# Substitutions in a minibinder against an archaeal putative metallopeptidase

The target is a putative phage metallopeptidase domain-containing protein from Archaea.

Target sequence: MQYMDAPDIRQRMEHIVRTVGMDHVDLTRVACFRSKGSSTRRIIARCHGLPKVMQLGLNTRAFYCIEMISERFDRMSEDDQTYVLIHELMHIPKSFGGGFRQHDFVCRREVQKVQKLYRQRCDPEARNGSVLDQLKTAFKMNAGKE

Starting minibinder: MEEILKVLKENKHPKVKKAYKIIKKKNAKAKTKEEKEAVALEAAQVVKKYAEEFNPDQKVRVFVAIAESNGATRTYPSN

Co-folded model of the target and the binder:
Amino acid sequence: MQYMDAPDIRQRMEHIVRTVGMDHVDLTRVACFRSKGSSTRRIIARCHGLPKVMQLGLNTRAFYCIEMISERFDRMSEDDQTYVLIHELMHIPKSFGGGFRQHDFVCRREVQKVQKLYRQRCDPEARNGSVLDQLKTAFKMNAGKE
Amino acid sequence: MEEILKVLKENKHPKVKKAYKIIKKKNAKAKTKEEKEAVALEAAQVVKKYAEEFNPDQKVRVFVAIAESNGATRTYPSN
Repeated sequence: MQYMDAPDIRQRMEHIVRTVGMDHVDLTRVACFRSKGSSTRRIIARCHGLPKVMQLGLNTRAFYCIEMISERFDRMSEDDQTYVLIHELMHIPKSFGGGFRQHDFVCRREVQKVQKLYRQRCDPEARNGSVLDQLKTAFKMNAGKE
Repeated sequence: MEEILKVLKENKHPKVKKAYKIIKKKNAKAKTKEEKEAVALEAAQVVKKYAEEFNPDQKVRVFVAIAESNGATRTYPSN
């Protein structure tokens, strides 16, 4: 098993967190990696937490490590990759305590809802129009300031 | 545990080498779940104490091994 830094995955996760509003996910306390040499044929990604007993024994706070299994993840379409990234981020509870959200929260239906929201907010025309409209309103481009 | 011991063995720092020998002996004697957890914690404490002597791959290998042995891992797909 070999782990490799994945700054591209980190960048994508940062964009997802910011875009859909996962405000509880502190990415300074999440590591993102690719792995190679896994014997699994089914698993695409893993979310690893630091158990409470280890947090106490190491005198440290909760931390998460998100692993993409390169042999499977890298072959997926961009949309399928986005689904997986959202799924892994959704395991992280609002408490950020080193545990995981309950199984029924991180299911296909809930992940698809978040992915739909992500796609809607990434639409360049909707985003560009919204930003421009906000600037026009804020600065009253055809009128003086109040 | 095997992965954590591998990481310690790879390190050339004299104090990590000394700790590796002690931890390897303790691991060979550990039989209960509690004894095994204590050895794993001791190994993790060595990695934390000498963190500057380990590369990022080694640190991830230790973190993953700890998480998996304590059931602190979730997968996609889920089981």

Every structure and outcome here is a computed prediction, and none rests on a measurement.

Step 1. N70F replaces an asparagine in the binder's fourth helix that rests against target P51. The variant is expected to be a stronger binder and becomes the incumbent, the design on which further substitutions are made. F70 keeps P51 and also reaches target V53 and M54, so the ring probably helps by covering a hydrophobic patch poorly served by a small, polar amide.

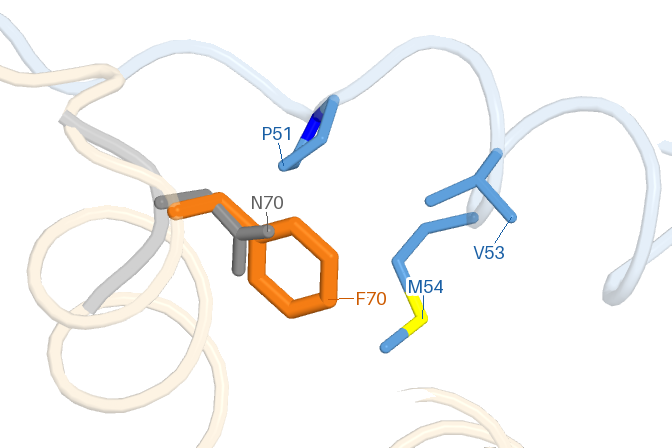
N70F beside target P51, V53 and M54, with the old side chain in gray, the new one in orange and target residues in blue. The close-ups each come from a single predicted structure, whose polar contacts are dashed; the text counts only contacts that most of the models share.

Step 2. P77W alters a proline in the binder's tail that touches target I43. Predicted binding is about the same, and the incumbent stays. The tryptophan lies against target R42 as well as I43, and binder S78 gains a backbone hydrogen bond to R42, but these additions bring no clear benefit.

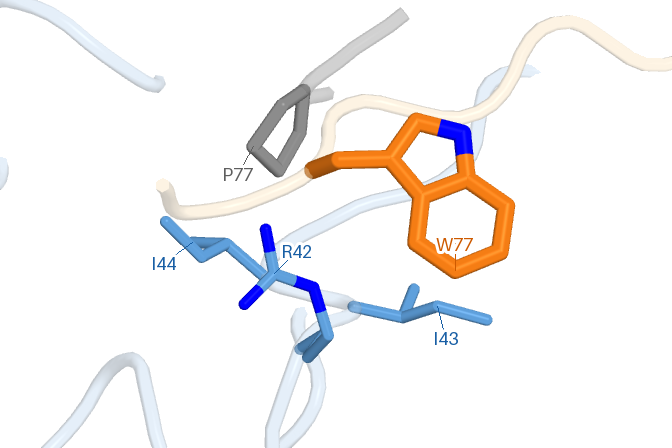
P77W with target R42, I43 and I44.

Step 3. F63I changes a fourth-helix phenylalanine seated among target H48, G49, L50, F63, Y64 and C65. A weaker binder is expected, so the substitution is dropped. The isoleucine reaches only the target's own F63, suggesting that a shorter, branched side chain leaves much of this pocket empty.

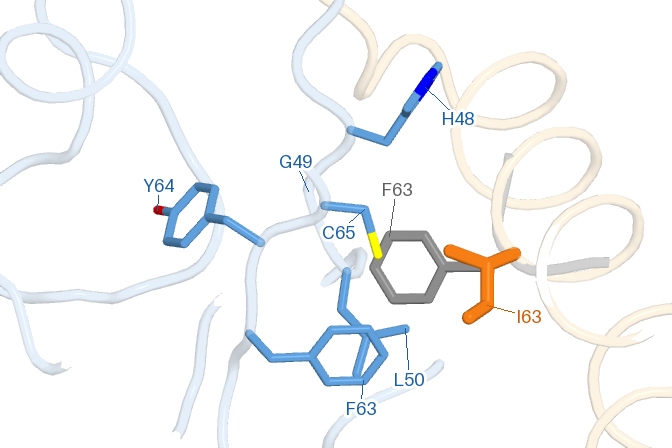
Binder F63I among target H48, G49, L50, F63, Y64 and C65.

Step 4. R74K+T75L+S78L spans the binder's strand and tail. R74 pairs its backbone with target C47 and lies against H91 and F100; T75 touches target I43 and R46, and S78 touches target H103. The variant is expected to be a far weaker binder and is set aside. K74 and L75 keep the old partners, with the lysine adding a hydrogen bond to target H103. L78 shifts to target R42 and I44, while binder P77 loses target I43. These contacts do not explain so large a loss or single out a cause.

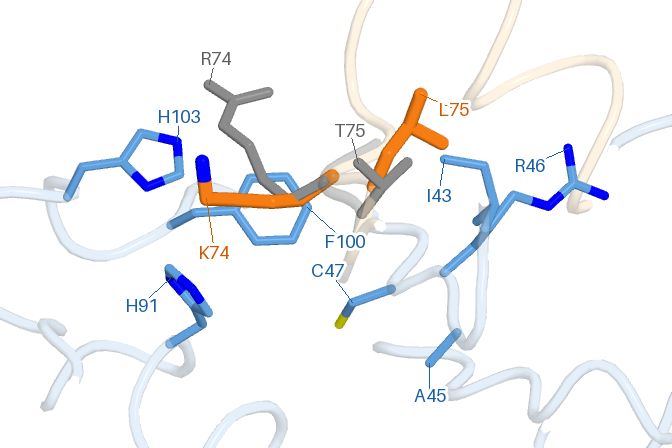
R74K+T75L with target I43, A45, R46, C47, H91, F100 and H103.

Step 5. A40R+I66P+E68R involves the binder's third and fourth helices. A40 grazes target M54, I66 sits against target P51 and M54, and E68 just brushes target R46 and H48. A far weaker binder is expected, and the incumbent stands. The variant cannot be placed reliably on the target, so its contacts are unknown. Proline may disrupt the fourth helix, since it lacks the backbone NH that helical hydrogen bonding needs, but either arginine could also contribute.

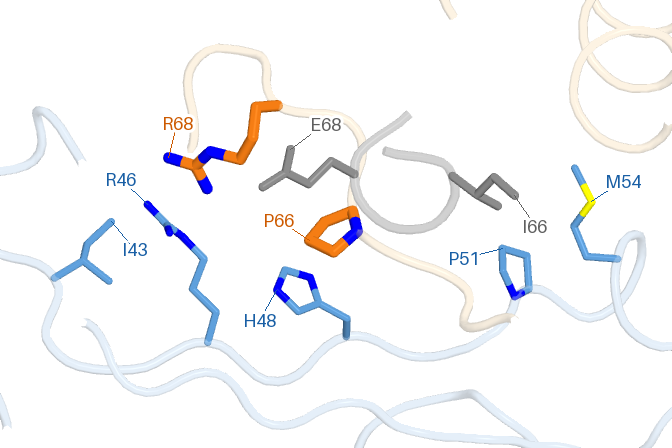
I66P+E68R laid onto the earlier design's pose, with target I43, R46, H48, P51 and M54.

Step 6. V64I enlarges a fourth-helix valine that meets target Y3, F33 and H48. The design is expected to bind about as well as the incumbent, so valine stays. Isoleucine touches the same residues, and its extra carbon apparently finds little more to cover.

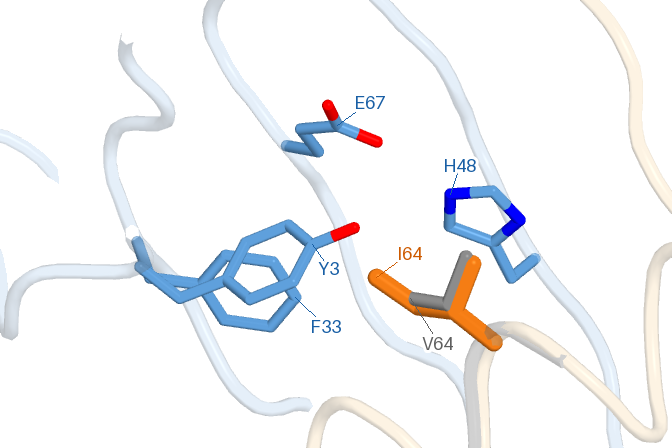
V64I near target Y3, F33, H48 and E67.

Step 7. F63Y+T75M+Y76Q changes the binder's pocket-filling phenylalanine and two strand residues. T75 touches target I43 and R46, while Y76 pairs its backbone with target I44 and A45 and nestles against I44, Y83, V84 and H87. This combination is expected to be a far weaker binder and is discarded. Y63 stays in the pocket and hydrogen-bonds to the target's backbone, and M75 keeps the same neighbours. Q76 retains the backbone pairing and hydrogen-bonds to target H87, but no longer packs against I44 or Y83. Losing the ring at 76 or burying a hydroxyl at 63 could each cost more than the new hydrogen bonds repay.

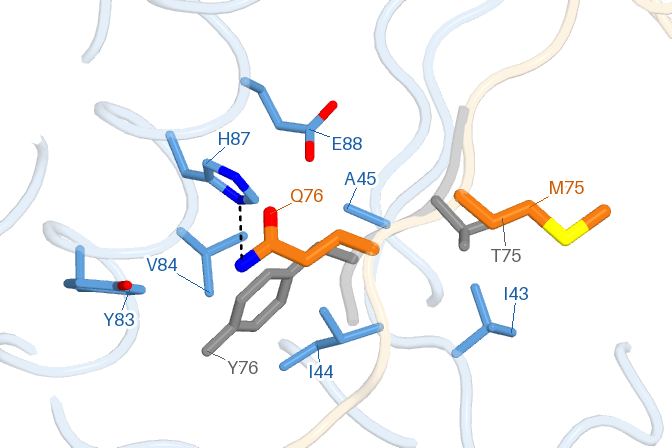
T75M+Y76Q with target I43, I44, A45, Y83, V84, H87 and E88.

Step 8. I66L moves the branch point of a fourth-helix side chain lying on target P51 and M54. The result is expected to be a weaker binder, so isoleucine remains. Leucine keeps M54 but loses P51, and binder F63 loses target Y64. As the two side chains are equal in size and similarly hydrophobic, shape is the likely difference.

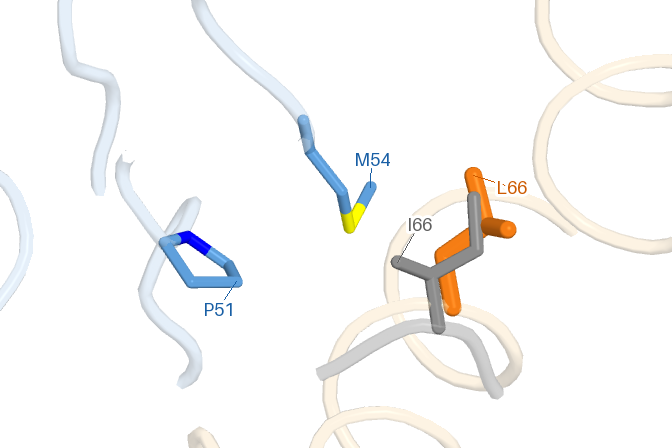
I66L beside target P51 and M54.

Step 9. In A40M+P56F+S78P, binder A40 grazes target M54, P56 at the start of the fourth helix has no lasting target contact, and S78 touches target H103. The trio is expected to make a stronger binder, and all three substitutions enter the incumbent. F56 lies against target Y3, M4, D5 and F33, whereas M40 still only skims target M54 and P78 brushes target R42. The new aromatic packing is a plausible source of the gain, though its share cannot be separated from the others.

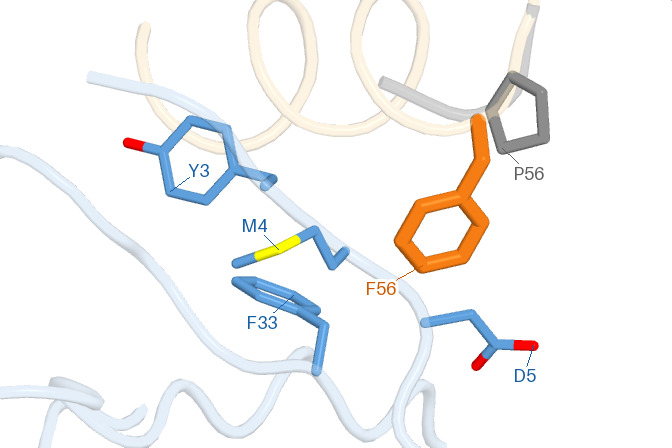
P56F with target Y3, M4, D5 and F33.

Step 10. E34K reverses a charge in the binder's third helix, at a position with no persistent target contact. No real change in binding is expected, and E34 stays. The lysine is also out of contact, which probably explains why the charge matters so little.

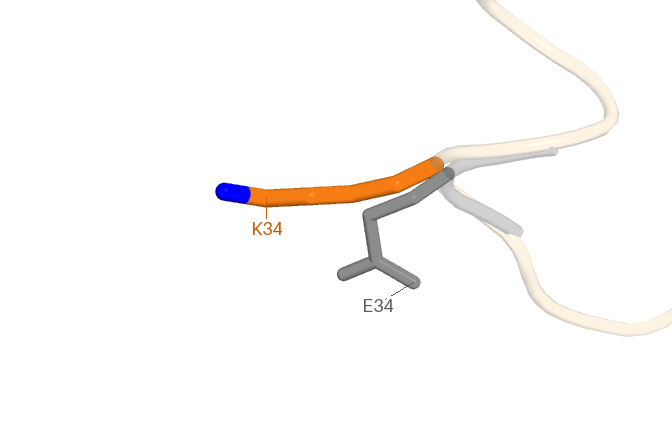
E34K, with no target residue close enough to draw.

Step 11. D57N neutralizes a fourth-helix aspartate that hydrogen-bonds to the backbone of target Y3. The variant is expected to be neither stronger nor weaker and is not adopted. Asparagine makes the same bond, suggesting that this contact does not need a charge.

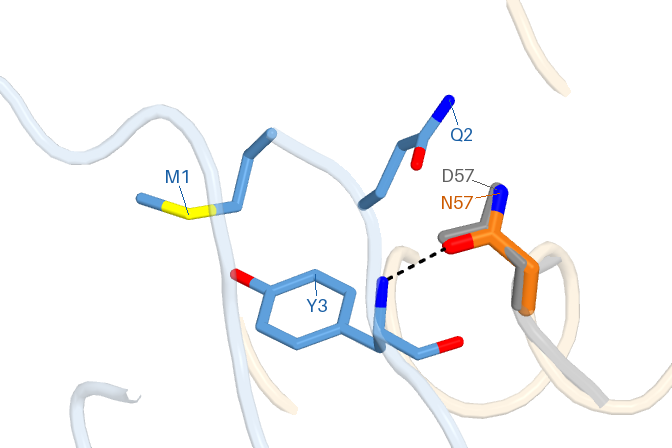
D57N near target M1, Q2 and Y3.

Step 12. N11S shortens a binder loop residue that does not engage the target. Expected binding is essentially unchanged, leaving the incumbent in place. Serine likewise sits away from the interface.

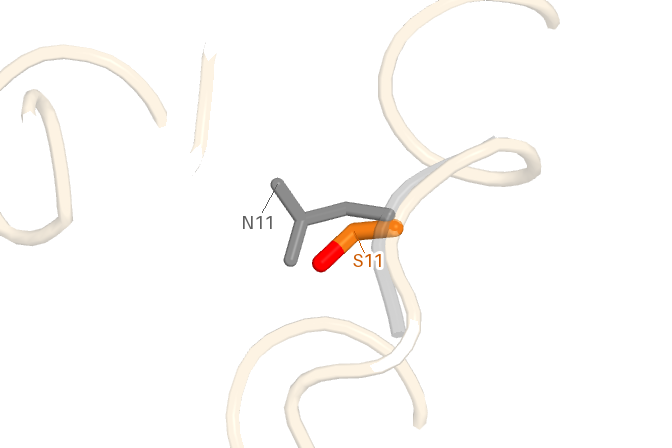
N11S, with no target residue within drawing range.

Step 13. F70Y adds a hydroxyl to the binder ring covering target P51, V53 and M54. A comparable binder is expected, so F70 is retained. Tyrosine covers the same patch, while binder E37 and M40 settle against target V53 and M54, respectively. Together with step 1, this suggests that the ring supplies the benefit and the hydroxyl is tolerated.

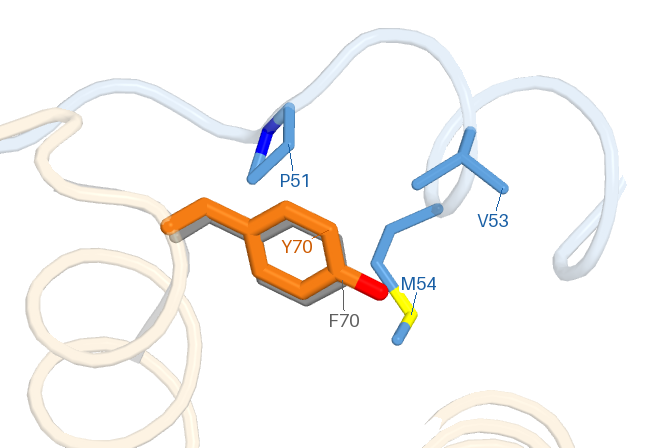
F70Y against target P51, V53 and M54.

Step 14. N11S+E34K+N55T joins two earlier substitutions with one in the loop before the binder's fourth helix. None of the original residues holds a target contact. Binding is predicted to stay about level, and none of the three is kept. The replacements also remain clear of the target, the likely reason that combining them does little.

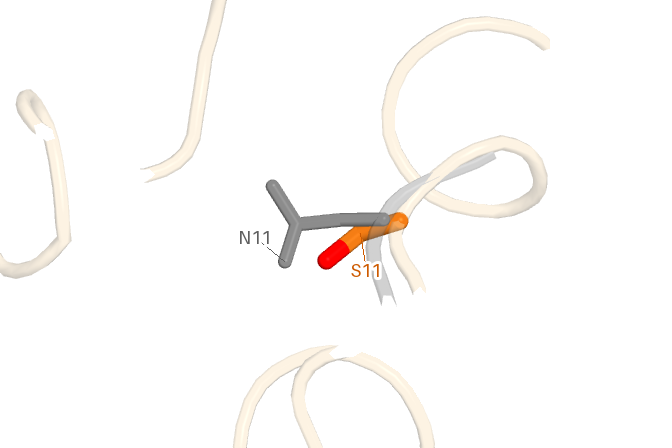
N11S from the combined substitution, with no target residue near enough to show.

Step 15. L41M+F56P+R74F alters three parts of the binder. L41 in the third helix touches target M54, G57 and L58; F56 covers target Y3, M4, D5 and F33; and R74 meets target C47, H91 and F100. The variant is expected to be a weaker binder and is dropped. M41 keeps the same partners and F74 adds target Q102 and H103, but P56 leaves its patch uncovered. Loss of the F56 ring would fit step 9, although the other two substitutions may share the blame.

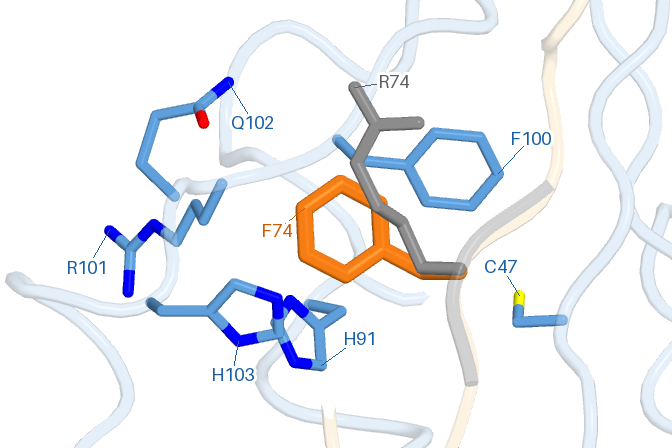
R74F with target C47, H91, F100, R101, Q102 and H103.

Step 16. N79F replaces the binder's C-terminal asparagine, which hydrogen-bonds to target R42. A weaker binder is expected, and N79 stays. F79 bonds to R42 only through its backbone. A polar amide probably suits this arginine better than a ring that cannot make the same side-chain bond.

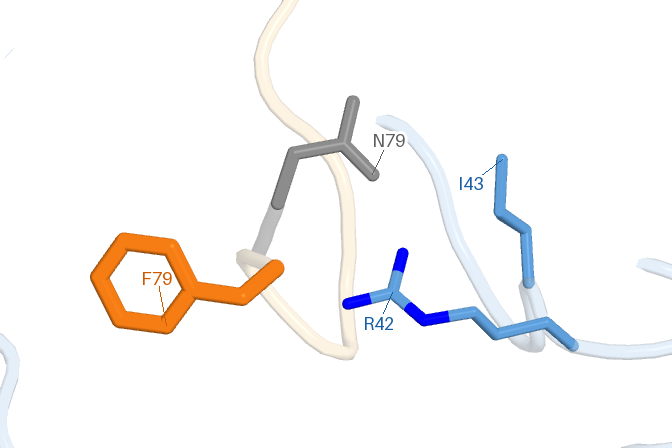
N79F beside target R42 and I43.

The best design overall is the incumbent from step 9, carrying A40M+P56F+N70F+S78P. It is expected to be a far stronger binder than the starting design, and its interface is modelled with confidence.

Final sequence: MEEILKVLKENKHPKVKKAYKIIKKKNAKAKTKEEKEAVMLEAAQVVKKYAEEFNFDQKVRVFVAIAESFGATRTYPPN

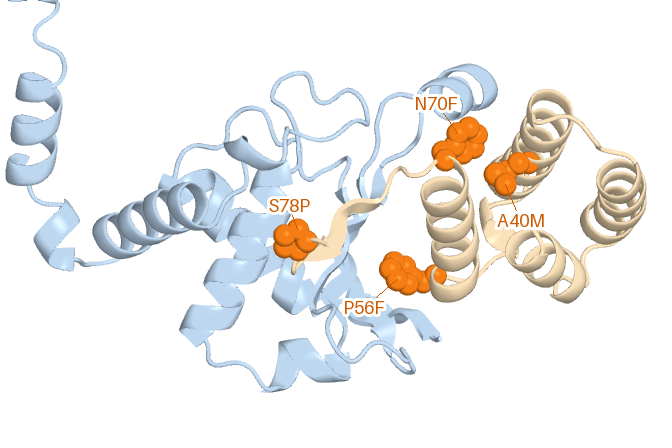
The final complex, with the target in pale blue, the binder in pale orange and the side chains of A40M+P56F+N70F+S78P as orange spheres.

Against this target, the predictions favor a helix with well-fitted hydrophobic side chains, followed by a strand that pairs with the target's backbone. On the binder's helix, they favor phenylalanine at 63 for the pocket around target H48 and C65, isoleucine at 66 against target P51 and M54, and phenylalanine or tyrosine at 70 over target P51, V53 and M54. Phenylalanine at 56, beside target Y3 and F33, also looks useful, though it is never changed alone. Binder position 64 accepts valine or isoleucine, and 57 accepts aspartate or asparagine.

The favored design also keeps its third helix against target G57 and L58, its R74, T75 and Y76 along target residues 43 to 47, and its polar N79 at target R42. The evidence for those strand side chains comes only from combined substitutions. The predictions argue against isoleucine at binder position 63, leucine at 66 and phenylalanine at 79, and less certainly against proline inside the fourth helix or losing the ring at 76. Added hydrogen bonds do not reliably improve predicted binding, and the substitutions tried away from the interface leave it about where it is.